Q: How does a nanobody grip a patch of protein surface that is mostly charged, with only small greasy spots in between? The target is the gamma-butyrobetaine hydroxylase-like N-terminal domain-containing protein from Planctomycetota, perhaps one domain of it. Both chains are numbered sequentially from their first residue, so the nanobody's numbers follow no antibody scheme.
Target sequence: MIPQPTELKLLNPDTLQIAWNDGLVGRITIRELRENCPCANCIEKRSKPEPIALLPILKAEETQPLRITKMDPQGRYAYAIDFSDGHNTGLFTLDLLRELGEVVGDEGIGE
Starting nanobody: QVQLQESGGGLVQTGGSLRLSCKASGRTSRIKEMAWSRQAPGKQREFVASILRRVGTAYYSGSVKGRFTVSRDNAKETVYLQMNDLKPEDSAVYYCAASRKVYLGGYIEGFDYWGRGTQVTVSS

Modelled complex:
């Protein structure tokens, strides 16, 4: 059983906050969301290092800030999320969104 | 890092049950998913089961679904594998793994941390 979101908002350009109907509030950075994209290509890619982009990754990171460009509900159990780097295949289930959220007020880490 | 310590392996007869434990210690706050894999002699390491740390959603390989249950106790920072209806083909070294990223039961080879393994032997 996964609770339902009651509010999704950007606290700032880098942080998504999700409130849930059981009272929990979680916060996810846009980068953390992107790095945990559940699509098959992303999962496969993070299982293997990619050495080719050592220098360009630094440049791309500094010149192309990562943002959410679209976030649409898909049925009752997921959101389709598009990112500013052109990635648009991420279907984030509610349980994944809840897993990735750092709980506000409970964990006491890094907020 | 994170250290993983498996326990609970042993010898058991066909049809029996065994419960493995994996205790995580160190910097565990960023762990998203924990998993069990196994490797029999001469075989590739294979995925058995995994669990998301916070929400508890579990994933199973087809060969163990219905017989094995993965669970966690976050207060003890421990993940369990309850193995029921054991068969000789379940004999293997069982490894615990943990990841800072989600794989949702796939590509276990990308997990960040691995235990030393515990032997499970199922006699005929």
């Amino acid at each position: 059983m996964i609770p339902q979101p009651t509010e999704l908002k950007l606290l700032n350009p880098d942080t998504l906050q999700i409130a849930w109907n059981d009272g929990l509030v979680g916060r996810i950075t846009i980068r953390e969301l992107r790095e945990n994209c559940p699509c098959a290509n992303c999962i496969e890619k993070r299982s293997k290092p990619e050495p080719i982009a050592l220098l360009p990754i630094l440049k791309a990171e500094e010149t192309q800030p990562l943002r959410i460009t679209k976030m649409d509900p898909q049925g009752r159990y997921a959101y389709a999320i598009d990112f500013s780097d052109g990635h648009n295949t991420g279907l984030f289930t509610l349980d994944l969104l809840r897993e990735l959220g750092e709980v506000v007020g409970d964990e006491g880490i890094g907020e | 890092q994170v250290q993983l310590q498996e326990s609970g392996g042993g010898l058991v007869q066909t049809g029996g049950s065994l419960r493995l434990s994996c205790k995580a210690s160190g910097r565990t706050s960023r762990i998203k998913e924990m998993a069990w894999s196994r490797q029999a002699p001469g075989k590739q390491r294979e995925f058995v089961a995994s669990i998301l740390r916070r929400v508890g959603t579990a994933y199973y390989s087809g060969s163990v679904k219905g017989r094995f249950t993965v669970s966690r106790d976050n207060a003890k920072e421990t993940v369990y594998l309850q193995m029921n209806d054991l068969k000789p083909e379940d004999s293997a070294v069982y490894y615990c793994a943990a990841s800072r990223k989600v794989y949702l039961g796939g590509y276990i080879e990308g997990f960040d941390y691995w235990g030393r393994g515990t032997q499970v032997t199922v006699s005929s």

A: The target's site is largely helical. It is rich in acid, with Glu32, Glu35, Glu44, Asp95, Glu99 and Glu102, but Arg46 and Arg98 interrupt that charge, and Ile43, Leu96, Leu100 and Pro38 offer small hydrophobic footholds. A binder has to satisfy the charges and still bury something greasy. In the starting model, CDR2 lies along Glu99, with Arg54 reaching the backbone of Glu99 and Gly101. CDR3 covers the other side: Lys101 pairs with Glu35, Val102 sits on Asn36 and Leu96, and Tyr103 and Tyr107 lie around Ile43 and Ser47. No laboratory measurements stand behind any of this; the structures and the binding effects alike are computational predictions.

Q: The starting design is the first baseline. What happens with R30Q, R100L and G110K together?

A: This mutant is predicted to bind far more weakly, and the baseline stays. The model no longer settles on a trustworthy placement. Beforehand, the binder's Arg30 has no steady contact, Arg100 only grazes Glu32 and Asn36, and Gly110 only grazes Ser47. The lost contacts are too slight to explain so large a drop; the bulk and charge that lysine brings to position 110 may contribute.

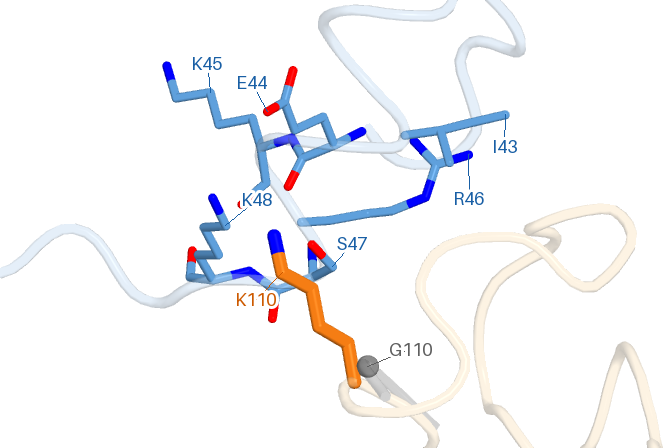
Close-up of G110K laid onto the earlier design's pose, near the target's Ile43, Arg46 and Ser47, with the old side chain gray, the new one orange and the target's residues blue. These views use one predicted model apiece and draw its polar contacts as dashes; the text follows the consensus of the predictions, so the two can differ.

Q: And R54P, T57A and L104A, on the same baseline?

A: Predicted binding is greatly reduced, with no reliable placement, so nothing is carried forward. In the baseline, Arg54's side chain hydrogen-bonds to the backbone of Glu99 and Gly101, Thr57 hydrogen-bonds to Asp95, and Leu104 rests against Pro38. Proline and alanine cannot make those side-chain hydrogen bonds, which probably matters, though the three mutations cannot be separated.

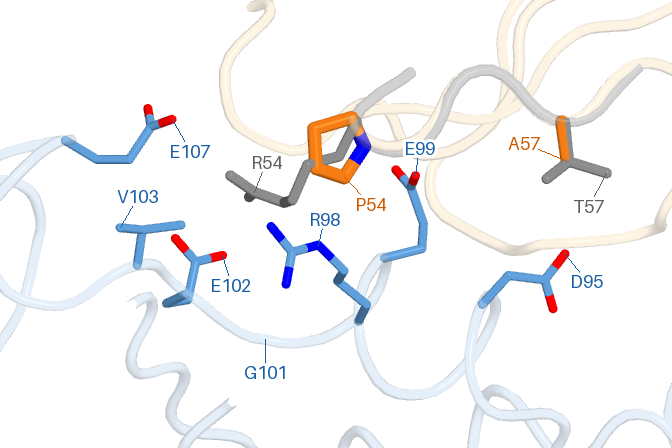
Close-up of R54P and T57A laid onto the earlier design's pose, with the target's Asp95, Glu99 and Gly101 among the residues drawn.

Q: The next mutant combines V55K, V102T and L104V. How does it fare?

A: It is expected to be a much weaker binder, again without a dependable pose, and the baseline holds. Val55 normally lies against the target's Arg98 and Glu99, Val102 against Asn36 and Leu96, and Leu104 against Pro38. All three mutations make a greasy side chain more polar or smaller, a likely handicap where hydrophobic contact is scarce. Which one does the most harm is unknown.

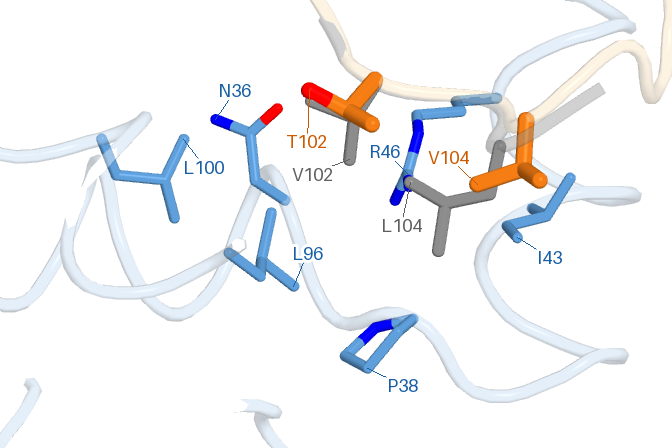
Close-up of V102T and L104V laid onto the earlier design's pose, with the target's Asn36, Pro38 and Leu96 among the residues drawn.

Q: What about Y59F with R100W?

A: This pair underperforms the baseline in silico, so it is dropped. Tyr59 only brushes Asp95, and Phe59 loses even that. Trp100 still grazes Asn36 but no longer Glu32. Phenylalanine lacks tyrosine's polar hydroxyl, which may suit it less to an acidic neighbor, but such faint contacts leave the result largely unexplained.

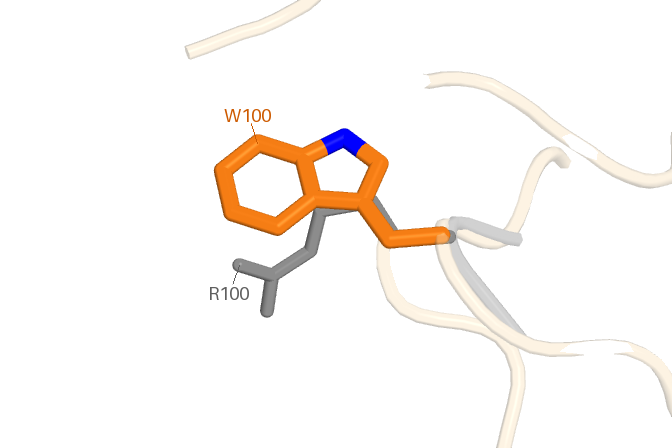
Close-up of R100W, where no target residue is close enough to be drawn.

Q: Next come L52F, R53W and K101L, still on the starting design.

A: Predicted binding is improved, and all three mutations enter the baseline. Phe52 reaches Asp95 and Leu96 as well as Glu99. Trp53 keeps the hydrogen bond that residue 53's backbone makes to Glu99. Leu101 gives up lysine's salt bridge with Glu35 but packs against Glu35, Asn36 and Arg46, while the unchanged Leu104 gains contact with Ile43. Added hydrophobic contact may outweigh the lost charge pair, though the gain belongs to the trio.

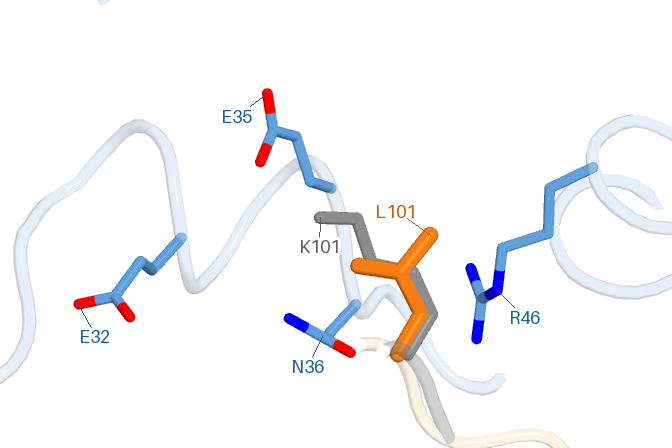
Close-up of K101L, with the target's Glu32, Glu35, Asn36 and Arg46.

Q: On that new baseline, what do V55G and Y103G do?

A: The double mutant is predicted to bind far more weakly, and the baseline is kept. Gly55 retains its backbone hydrogen bond to Glu99 but loses Val55's packing against Asp95, Arg98 and Glu99. Gly103 loses the hydrogen bond from tyrosine's side chain to Arg46's backbone, along with the packing on Arg46 and Ser47, and merely grazes Ile43. Glycine has no side chain to fill either place, a likely reason for the drop.

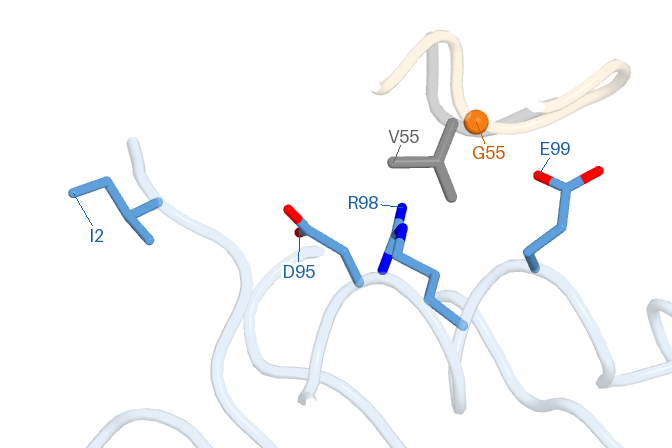
Close-up of V55G, with the target's Ile2, Asp95, Arg98 and Glu99.

Q: Then K32Q, L101P and Y107F?

A: In silico this mutant falls far below the baseline, which stays as it is, and the model finds no convincing placement. At stake are Lys32's packing on Leu100, Leu101's on Glu35, Asn36 and Arg46, and Tyr107's on Ile43, Glu44 and Ser47. Proline restricts the backbone, so L101P may disturb the CDR3 loop, but the other two mutations cannot be cleared.

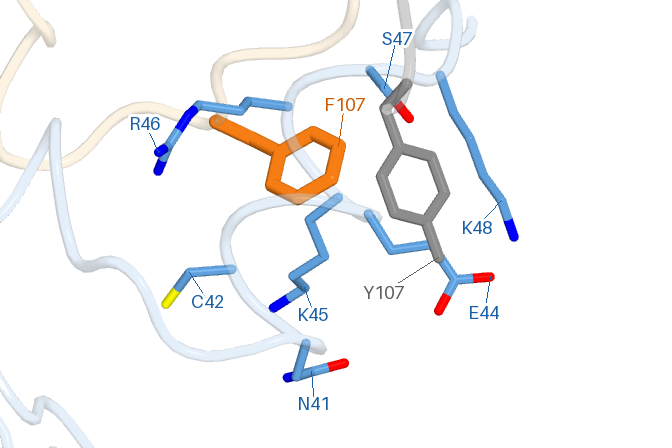
Close-up of Y107F laid onto the earlier design's pose, with the target's Glu44, Arg46 and Ser47 among the residues drawn.

Q: F52L restores the starting leucine, and F111Y comes with it. What is the outcome?

A: The pair outperforms the baseline in silico, and both mutations are carried forward. Leu52 touches only Glu99, giving up phenylalanine's contacts with Asp95 and Leu96, and Leu104 loses Ile43. Residue 111 has no steady target contact before or after. The contact list therefore shrinks while the prediction improves, and the contacts do not explain why.

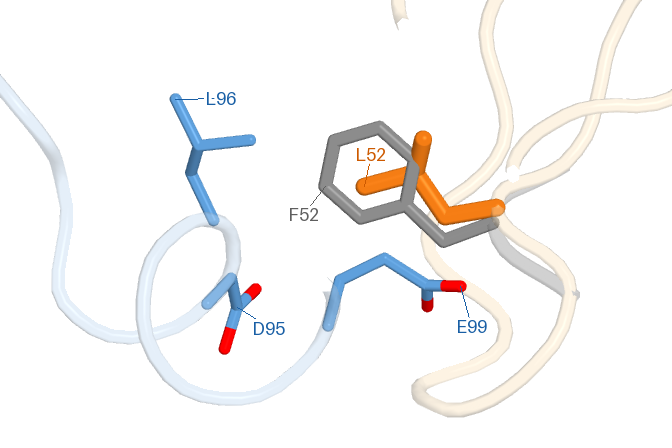
Close-up of F52L, with the target's Asp95, Leu96 and Glu99.

Q: With Leu52, Trp53, Leu101 and Tyr111 now in the baseline, what do L101G and G110D do?

A: Predicted binding is much reduced, no pose can be trusted, and the baseline remains. Leu101 had been packing on Glu35 and Arg46, whereas Gly110 only grazed Arg46 and Ser47. Glycine removes the whole hydrophobic side chain at 101, a plausible cause, although G110D may share the blame.

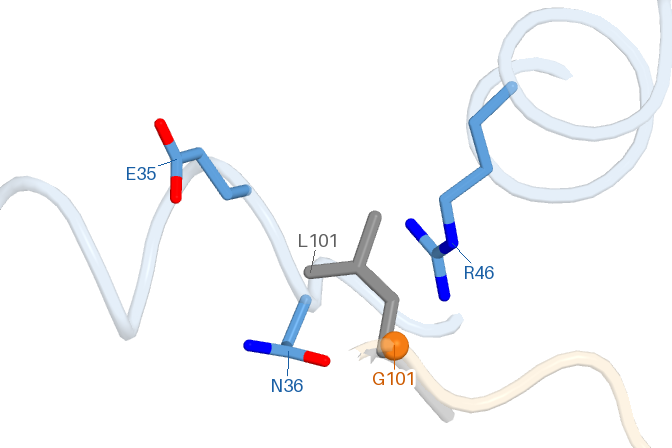
Close-up of L101G laid onto the earlier design's pose, with the target's Glu35, Asn36 and Arg46.

Q: How about R54Y with L101Y?

A: It is expected to be a weaker binder than the baseline and is not kept. Arg54 has been hydrogen-bonding to the backbone of Glu99 and Gly101 and forming a salt bridge with Glu102; Tyr54 keeps only its own backbone's hydrogen bond to Glu99. Tyr101 still packs on Glu35 and Arg46, while Leu104 loses Pro38. Tyrosine cannot supply arginine's positive charge, which probably counts here.

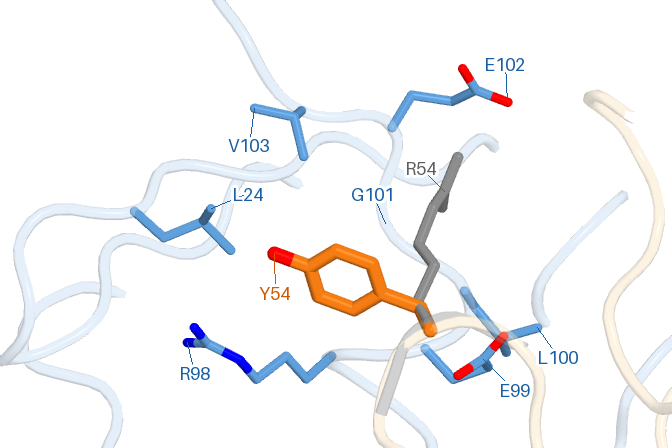
Close-up of R54Y, with the target's Glu99, Gly101 and Glu102 among the residues drawn.

Q: And R54E with T57P?

A: This mutant is predicted to bind far more weakly, with no credible placement, and the baseline stands. R54E puts a negative charge where arginine had met Glu99 and Glu102, so repulsion is a reasonable inference. T57P also removes the side chain that hydrogen-bonds to Asp95, so the damage cannot be pinned on one mutation.

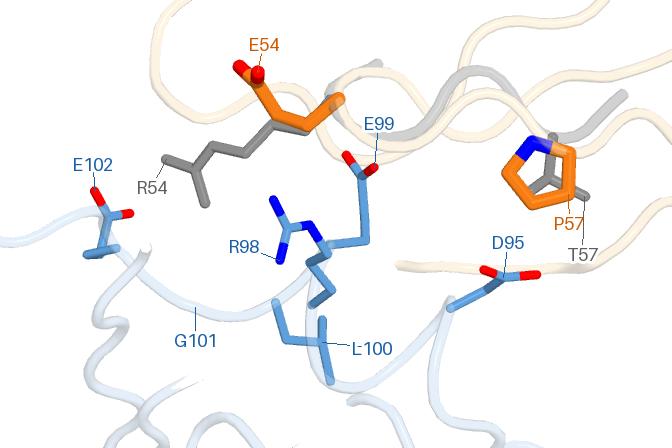
Close-up of R54E and T57P, with the target's Asp95, Glu99 and Glu102 among the residues drawn.

Q: What do two new arginines do, Y103R and G110R?

A: They leave the mutant far behind the baseline in predicted binding, so neither is adopted. The binder also takes up a different pose. Arg103 only grazes Asn36 and Arg46, in place of tyrosine's hydrogen bond and packing, while Arg110 forms a salt bridge with Glu50. Arginine at 103 may be repelled by the target's Arg46, and the new salt bridge evidently does not make up for what is lost.

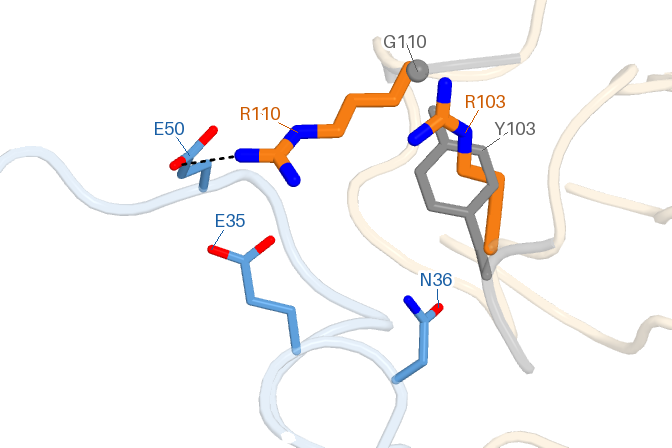
Close-up of Y103R and G110R, with the old binder laid onto the new pose and the target's Glu35, Asn36 and Glu50.

Q: K32W and L101H come next.

A: This mutant is a far weaker binder by prediction, and the baseline is unchanged. Trp32 packs on Glu32, Asn36, Glu99 and Leu100 but loses lysine's salt bridge with Glu102. His101 touches Glu35, Asn36 and Arg46. With so much contact still present, the lost charge pair alone hardly accounts for the size of the drop.

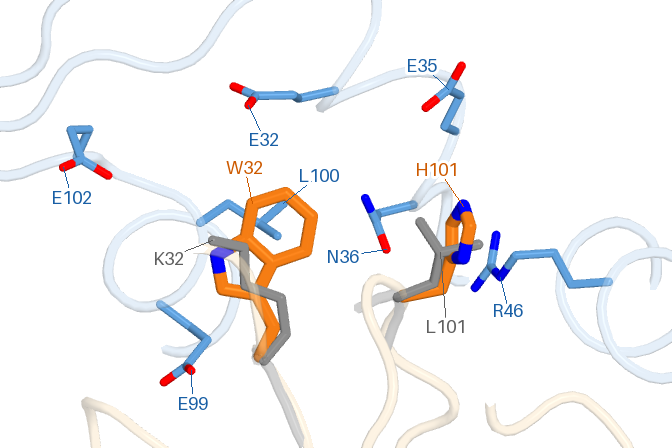
Close-up of K32W and L101H, with the target's Glu35, Asn36, Leu100 and Glu102 among the residues drawn.

Q: What of L104I together with Y107I?

A: Predicted binding is reduced, and the baseline is retained. Ile104 still sits on Pro38. Ile107 keeps Ile43 but loses Glu44 and Ser47, and Lys32 no longer packs on Leu100. Isoleucine lacks tyrosine's aromatic ring and hydroxyl, which may be why it covers less of this patch.

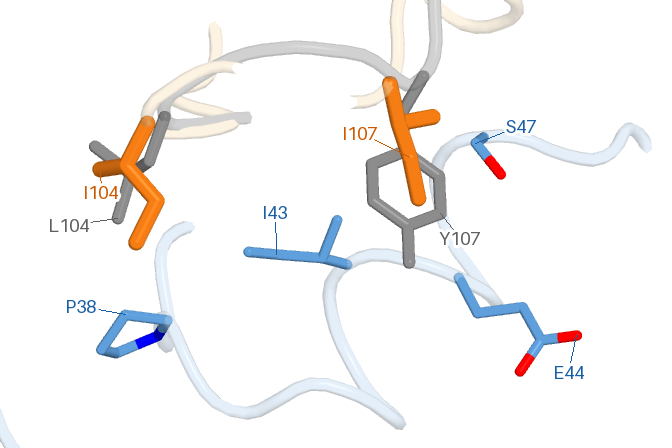
Close-up of Y107I and L104I, with the target's Pro38, Ile43, Glu44 and Ser47.

Q: And K32L with L101I?

A: The pair underperforms the baseline in silico and goes no further. Leu32 packs on Glu99 instead of Leu100 and cannot form the salt bridge with Glu102. Ile101 holds Glu35 and Arg46 and adds Asn36; Leu104 gains Ile43, but Tyr107 loses Glu44. The lost charge pairing is one possible reason, not a proven one.

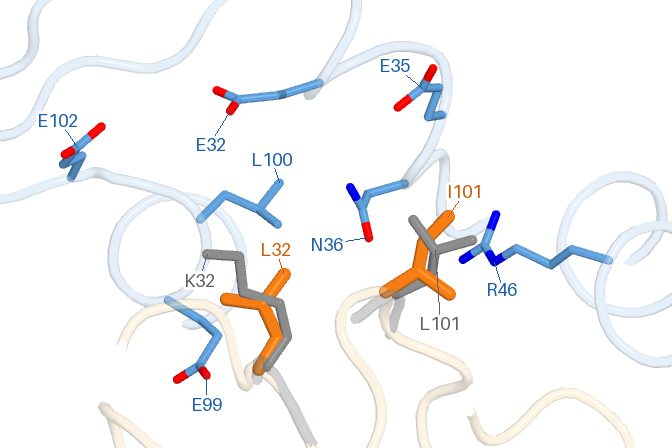
Close-up of L101I and K32L, with the target's Glu35, Asn36, Glu99 and Glu102 among the residues drawn.

Q: K32L returns in the next mutant, now with W53R and R100S. What changes?

A: Predicted binding is essentially unchanged, and the baseline stays. Leu32 again swaps the Leu100 contact and the Glu102 salt bridge for packing on Glu99. Arg53 makes the same backbone hydrogen bond to Glu99 as Trp53, and Ser100 loses only a glancing touch on Asn36. Losing Lys32's salt bridge is thus tolerable, at least in this company.

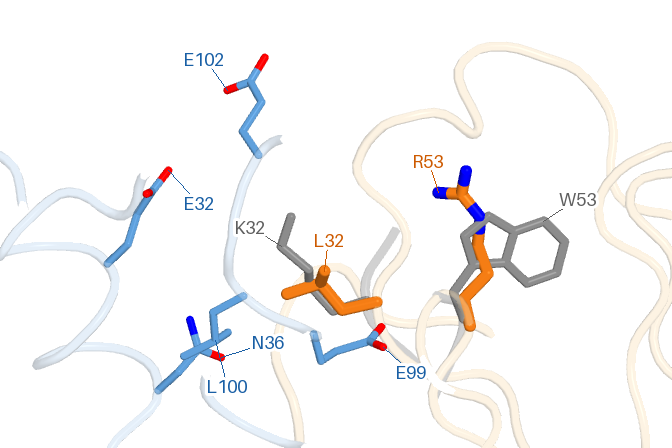
Close-up of K32L and W53R, with the target's Asn36, Glu99, Leu100 and Glu102 among the residues drawn.

Q: What about R54S and V102L?

A: The mutant is expected to be a weaker binder, and the baseline is kept. Ser54 hydrogen-bonds to Glu99 but no longer reaches Gly101 or Glu102. Leu102 keeps valine's contacts and adds Leu100, and Leu104 gains Ile43 and Leu96, yet Lys32 loses its salt bridge and Leu101 loses Glu35. Serine is short and uncharged, so it may be a poor stand-in for arginine.

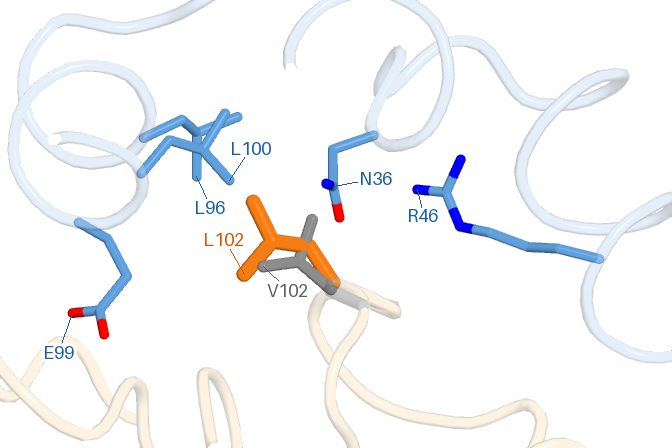
Close-up of V102L, with the target's Asn36, Leu96 and Leu100 among the residues drawn.

Q: Which design stands at the end, and how does it compare with the start?

A: The best is the current baseline, which carries R53W, K101L and F111Y relative to the start. It is predicted to bind far more tightly than the starting design, in a pose the model holds with confidence.
Final nanobody: QVQLQESGGGLVQTGGSLRLSCKASGRTSRIKEMAWSRQAPGKQREFVASILWRVGTAYYSGSVKGRFTVSRDNAKETVYLQMNDLKPEDSAVYYCAASRLVYLGGYIEGYDYWGRGTQVTVSS

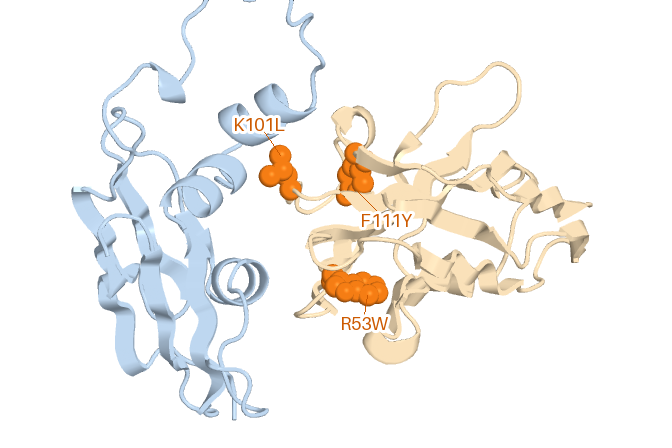
The whole final complex, with the target pale blue, the binder pale orange and the side chains that differ from the start shown as orange spheres.

Q: So what does this target want from a binder?

A: The predictions favor a long, positively charged side chain at 54, reaching the backbone of Glu99 and Gly101 and pairing with Glu102. Proline, tyrosine, glutamate and serine there all appear in weaker mutants, though always alongside another mutation. Thr57, which hydrogen-bonds to Asp95, is also best kept; alanine and proline occur only in much weaker combinations.

In CDR3, leucine is the favored choice at 101, lying between Glu35 and Arg46. It arrives in an improving trio, and proline, glycine, tyrosine, histidine and isoleucine all feature in mutants that do worse. Tyrosines at 103 and 107 suit the patch around Ile43, Arg46 and Ser47, and replacements at either position accompany losses. Compact hydrophobic residues serve at 55, 102 and 104, where the existing valines and leucine remain the safest choice.

Some positions look more forgiving. Residue 53 meets Glu99 through its backbone, and arginine and tryptophan fare about equally in the one mutant that swaps them back. Position 52 accepts leucine or phenylalanine. Lysine at 32 can pair with Glu102, yet leucine is tolerated in one combination. The benefit that comes with F52L and F111Y remains unexplained.

What to avoid, on these predictions, is negative charge facing Glu99 and Glu102, glycine or proline in place of contact-making side chains, and charged side chains at Gly110, which appear only in much weaker mutants. Because most mutations were tested in company, these are leanings rather than rules.